Student: The target is a plant anthranilate synthase, possibly just one domain: MQPAGILVSPGPGRPEDSGISLEIVERLGPLGIPVFGVCMGHQCIGQVFGADVVRAPCGVMHGKSSPVFHKDIGVLEGLPNPFKAARYHSLVLSEPSVPEDLEVTAWTSDGTIMGCRHRRFPNVQGVQFHPESVITDNGMLIVSNFVKTLKLAVPQ

The starting design is a 67-residue minibinder: QREEEMRLMNEFQALMKILDERILKAYDIEDKSGSSKERREAREEIDKLMMIVGMSLARRIMDLANL

The two are predicted to dock like this:
Amino acid sequence: MQPAGILVSPGPGRPEDSGISLEIVERLGPLGIPVFGVCMGHQCIGQVFGADVVRAPCGVMHGKSSPVFHKDIGVLEGLPNPFKAARYHSLVLSEPSVPEDLEVTAWTSDGTIMGCRHRRFPNVQGVQFHPESVITDNGMLIVSNFVKTLKLAVPQ
Amino acid sequence: QREEEMRLMNEFQALMKILDERILKAYDIEDKSGSSKERREAREEIDKLMMIVGMSLARRIMDLANL
């Protein structure tokens, strides 16, 4: 049975510590199954498609918030620009390593990548911040936007 | 169905508020405690809470998708 969508959730460690998350993104993303990566899940998406996961140049973010600028696409459609987002991470995607096939969809003012979406498989997208946190302004709209992709992806 | 969607979102946000508060408290201990035992226990708590966040988010997305 093929899932209607995939959430690659936050978890401890690096993408390679995620169990089967890397394989799931690699195999199922290109099939058009909606994939949403959060925090480590965003890093998994980046890594699968060729970006490097590195320590954040801005240092460790433990429960801080930042204004996030974005392209108003995908799960970010309709959010204020910028909006405040909760961050709990020490690792990020390395901007110079981002392949042409990945679009950076969100960032902080210092250039830290906060979201991406695959250009060829736009069903595959993620955010580095925590949309589920009450600290994130309008985080529930992000969740709702992903749910909409699940409803549209249901086979006819 | 719209009323049920709002109820599910409100319940989820209430849970996330509790988890955020515990996560922030644990990070504060990890960042500031002079006890290596306390820092290690705080890290274990953070890892556990993040797993719970992930599972809770996944369940809520599934519930919303089924409305």

Where do they meet?

Tutor: Two binder helices lie across target loops bearing P10 to P12 and H130 to I135, strand residues L7, H62, G63 and Y88, and a helical stretch from M140 to K151. All structures and outcomes here are computed, not measured. Each trial is compared with the baseline, the best design so far.

Student: Binder Y27, in the first helix, rests on target H62 and Y88; L57, in the second, meets target L7 and E132. Do Y27S and L57V together leave binding intact?

Tutor: No, predicted binding is badly impaired, and the binder cannot be placed reliably. Both side chains shrink, probably costing packing, but neither can be blamed alone.

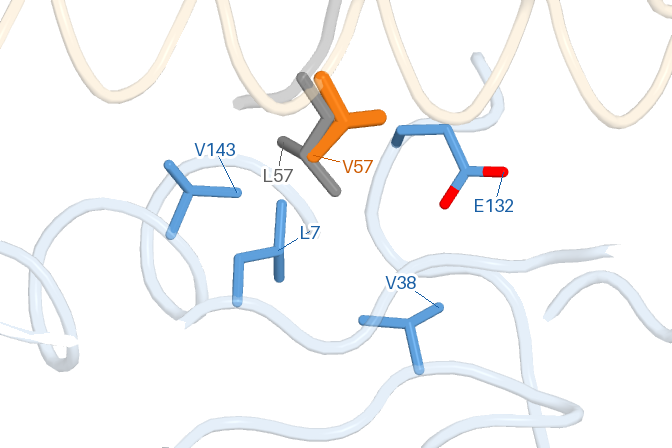
L57V near target L7, V38, E132 and V143, with the old side chain gray, the new one orange and target residues blue. The close-ups each come from a single predicted structure, whose polar contacts are dashed; the discussion ignores those that don't recur across predictions.

Student: Binder M9 touches target M140, and M50 touches target Y88 and H130. With M9K and M50W, would the binder hold on more firmly?

Tutor: Yes, more firmly in the model, so both enter the baseline. K9 only grazes target M140, while W50 keeps methionine's partners and adds target P10. Its broad ring plausibly suits these cyclic side chains, though the edits share the credit.

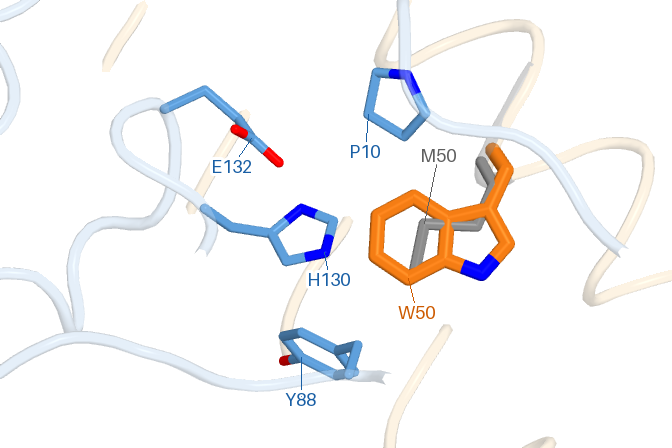
M50W with target P10, Y88, H130 and E132.

Student: Binder L24 lies against target G63 and Y88, and D47 against target P12. Do L24I and D47G make a weaker binder?

Tutor: No, a stronger one is predicted, and both are kept. I24 retains the same partners. G47 hardly reaches target P12, but W50 now contacts target G11 and P12, and binder D31 regains a hydrogen bond lost in the previous trial. Removing the aspartate may let the tryptophan settle against the loop.

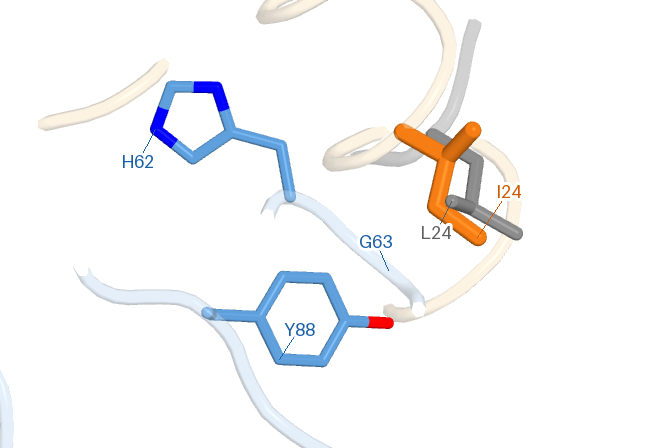
L24I with target H62, G63 and Y88.

Student: That D31 bond is to target H62. I only have budget for improvements. Does D31K qualify?

Tutor: It doesn't; predicted binding is flat, so D31 stays. The lysine finds no lasting partner, suggesting that the bond contributes little.

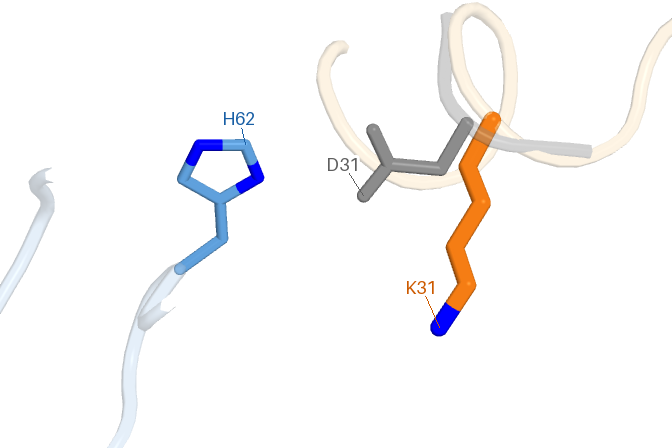
D31K beside target H62.

Student: Binder I24 sits on target G63 and Y88, and L64 on target V147. True or false: I24D with L64A would favor binding.

Tutor: False; the prediction strongly disfavors it. Both replacements make only glancing contact, and binder D20 loses a hydrogen bond to target Y88. Either placing a charge against that ring or shortening the leucine could be responsible.

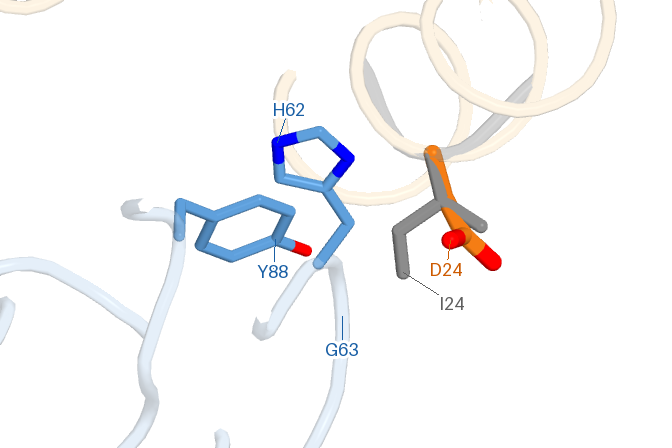
I24D with target H62, G63 and Y88.

Student: Binder F12, in the first helix, nestles against target E132 and M140. Would F12V make the binder better?

Tutor: Probably not; it looks far worse in the model. Valine keeps no steady contact, and binder L57 loses target E132. The likely reason is that valine is too short to fill this space.

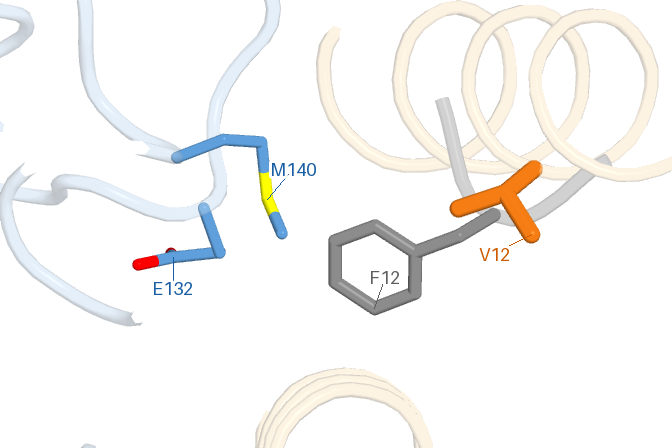
F12V with target E132 and M140.

Student: Binder L57 contacts target L7, E132 and V143, while I61 contacts target L7 and F146. Do L57E and I61A leave binding intact?

Tutor: No, predicted binding falls sharply, with no trustworthy arrangement of the complex. An acid in a largely greasy patch near target E132 could hurt, as could the gap left by alanine.

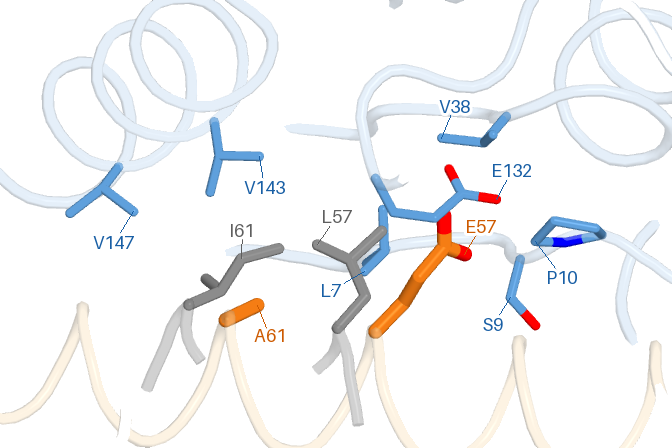
L57E and I61A with target residues including L7, E132, V143 and V147.

Student: Binder D20 hydrogen-bonds to target Y88, S133 and the V134 backbone. A65, near the binder's end, brushes target V147, L150 and K151. Would D20N with A65K grip more firmly?

Tutor: No, less firmly, by the prediction. K65 leans on target L150, and N20 keeps only the bond to target S133. An amide may accept hydrogen bonds less well here than a carboxylate, but the lysine could also contribute.

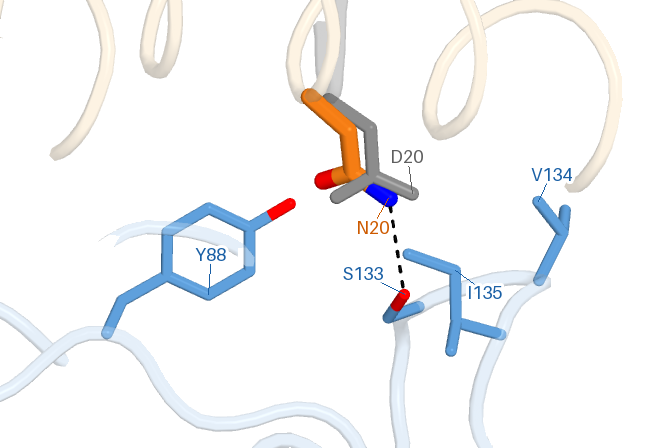
D20N with target Y88, S133, V134 and I135.

Student: Binder I23 also touches target Y88. Does I23L make a weaker binder?

Tutor: No, modelled binding is essentially unchanged, and I23 stays. Leucine meets the same ring, so either hydrophobic shape seems adequate.

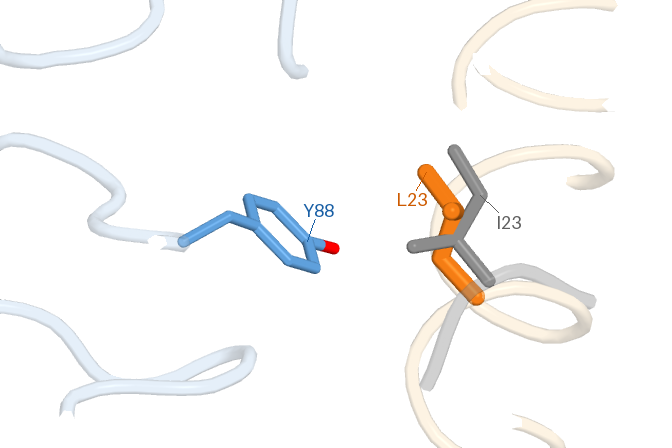
I23L beside target Y88.

Student: Binder R60, in the second helix, has no consistent target partner. Does R60L earn a place in my budget?

Tutor: It does; predicted binding goes up, and it joins the baseline. L60 settles on target M140, as do binder K9 and Q13, and K9 hydrogen-bonds to target S144. Despite contacts lost with target V134 and V143, enclosing the nonpolar methionine probably pays.

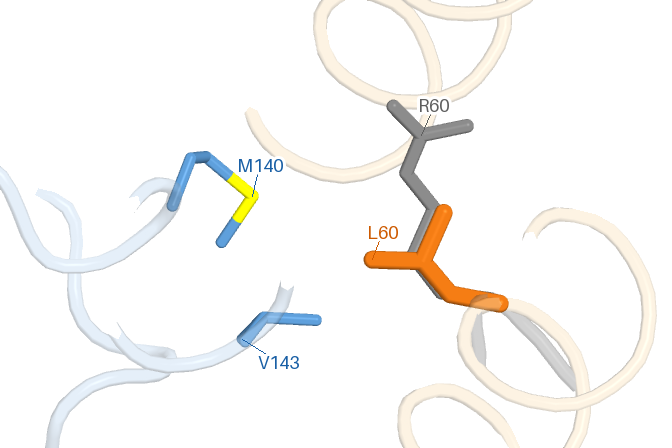
R60L with target M140 and V143.

Student: Binder W50 spans target P10, G11, P12, Y88 and H130. True or false: W50V would favor binding.

Tutor: False; it is expected to weaken binding. Valine reaches only target P10, while binder D20 loses its bond to target Y88 and I24 loses target G63. This lone edit suggests that the position needs a large side chain.

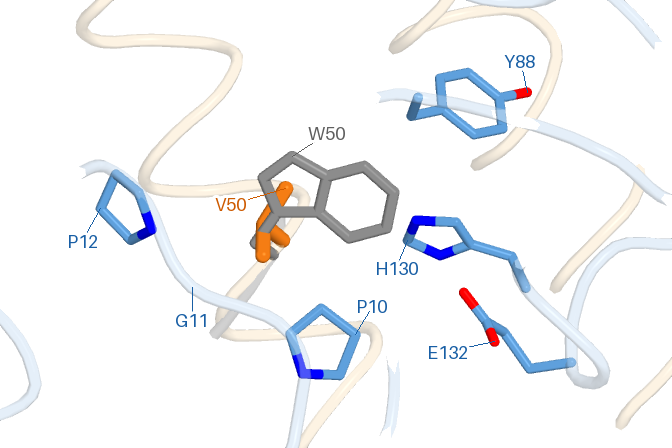
W50V with target P10, G11, P12, Y88, H130 and E132.

Student: Binder I23 still rests on target Y88. Would I23L improve the baseline now that it carries L60?

Tutor: Probably not; the prediction again looks unchanged. Leucine simply takes over the same contact, and I23 remains.

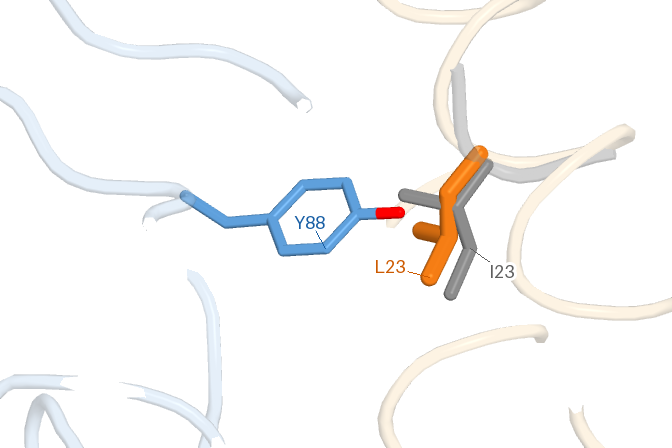
I23L next to target Y88.

Student: Binder D20 has its hydrogen bonds to target Y88, S133 and V134, and I61 meets target L7 and F146. Do D20W and I61L leave binding intact?

Tutor: No, computed binding is much poorer. L61 keeps both partners. W20 presses on target A86, Y88, S133 and I135 without those bonds, and binder L60 loses target M140. I suspect the bulky ring in a polar spot, though it isn't tested alone.

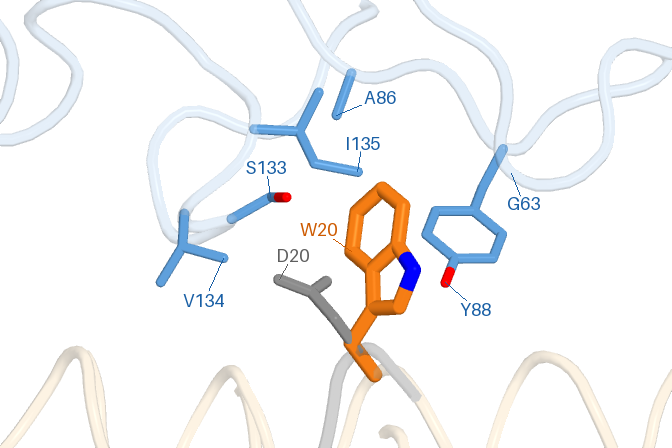
D20W with target residues including A86, Y88, S133 and I135.

Student: What about F12L, where the ring meets target E132 and M140, together with D20E in that same bonding network? Would the hold be firmer?

Tutor: No, about as firm as before in the model, so neither is kept. E20 preserves the hydrogen bonds, which fits a preference for an acid. L12 only skims its partners, so contacts alone don't explain why it is tolerated; perhaps it fills more space than valine.

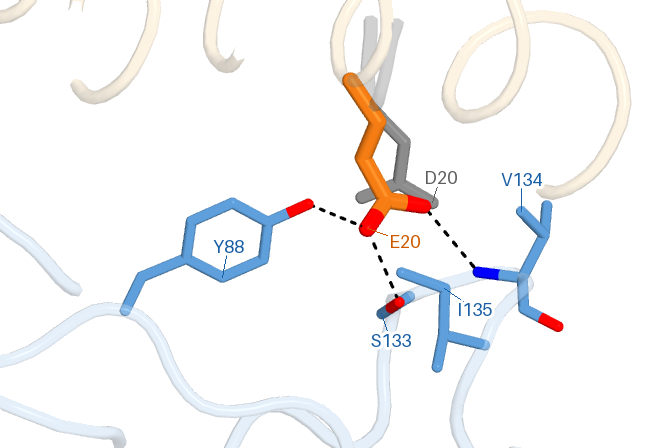
D20E with target Y88, S133, V134 and I135.

Student: Binder E5 hydrogen-bonds to target S144, and L64 touches target V147. Do E5R and L64F make a weaker binder?

Tutor: No, predicted binding holds steady, and the baseline stands. F64 adds target V143, but both R5 and binder K9 lack bonds to target S144. Gains and losses may cancel, or both may be minor.

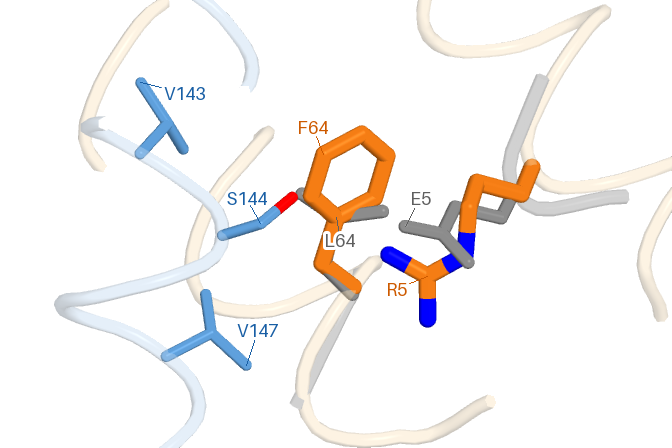
L64F and E5R with target V143, S144 and V147.

Student: Binder S35 sits in the connecting loop, with no steady target contact. Is S35D worth my budget?

Tutor: It isn't; computed binding is flat, so S35 stays. Aspartate finds no partner either, presumably being too far away.

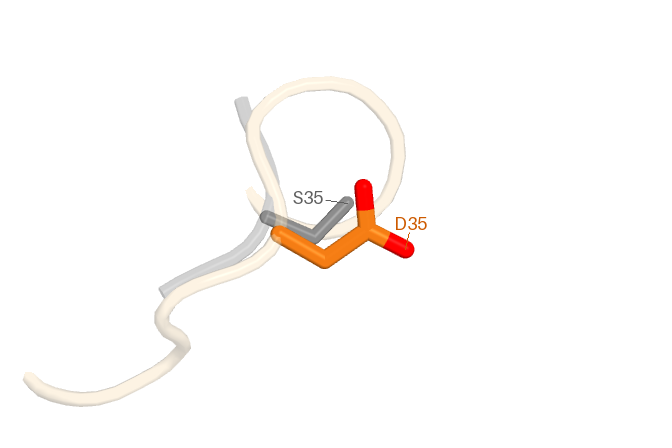
S35D, with no target residue close enough to draw.

Student: Which design is best overall?

Tutor: The one carrying M9K, L24I, D47G, M50W and R60L. Its predicted binding is far better than at the start, with a confidently modelled interface: QREEEMRLKNEFQALMKILDERIIKAYDIEDKSGSSKERREAREEIGKLWMIVGMSLARLIMDLANL

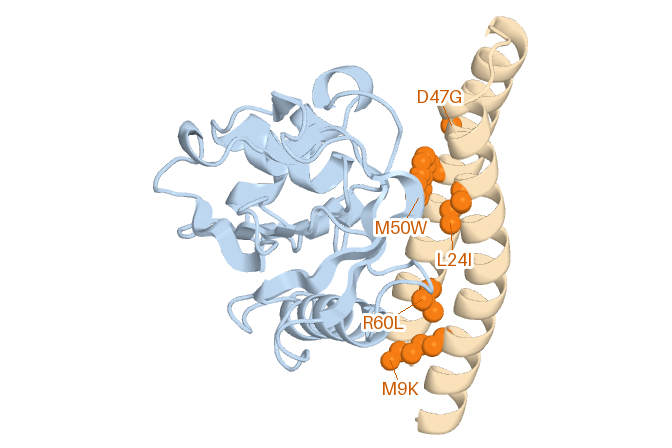
The final complex, target pale blue and binder pale orange, with side chains that differ from the start as orange spheres.

Student: So what does this target want?

Tutor: The predictions favor broad nonpolar packing around an acidic anchor. Single edits support tryptophan at binder position 50, against the target's proline loop and Y88, and leucine at 60 and a sizable hydrophobe at 12, both against target M140.

Paired edits suggest, less certainly, an acid at binder position 20 to bond with target Y88, S133 and the V134 backbone, and glycine at 47 beside the tryptophan. They also favor keeping substantial side chains at 24 and 27 by target Y88, and hydrophobes at 57, 61 and 64 along target L7, F146 and V147. Binder positions 23, 31 and 35 tolerate the swaps tried.

The predictions argue against valine at binder position 12 or 50 and, more tentatively, against acids at 24 or 57, losing the acid at 20, or shrinking the other packing residues.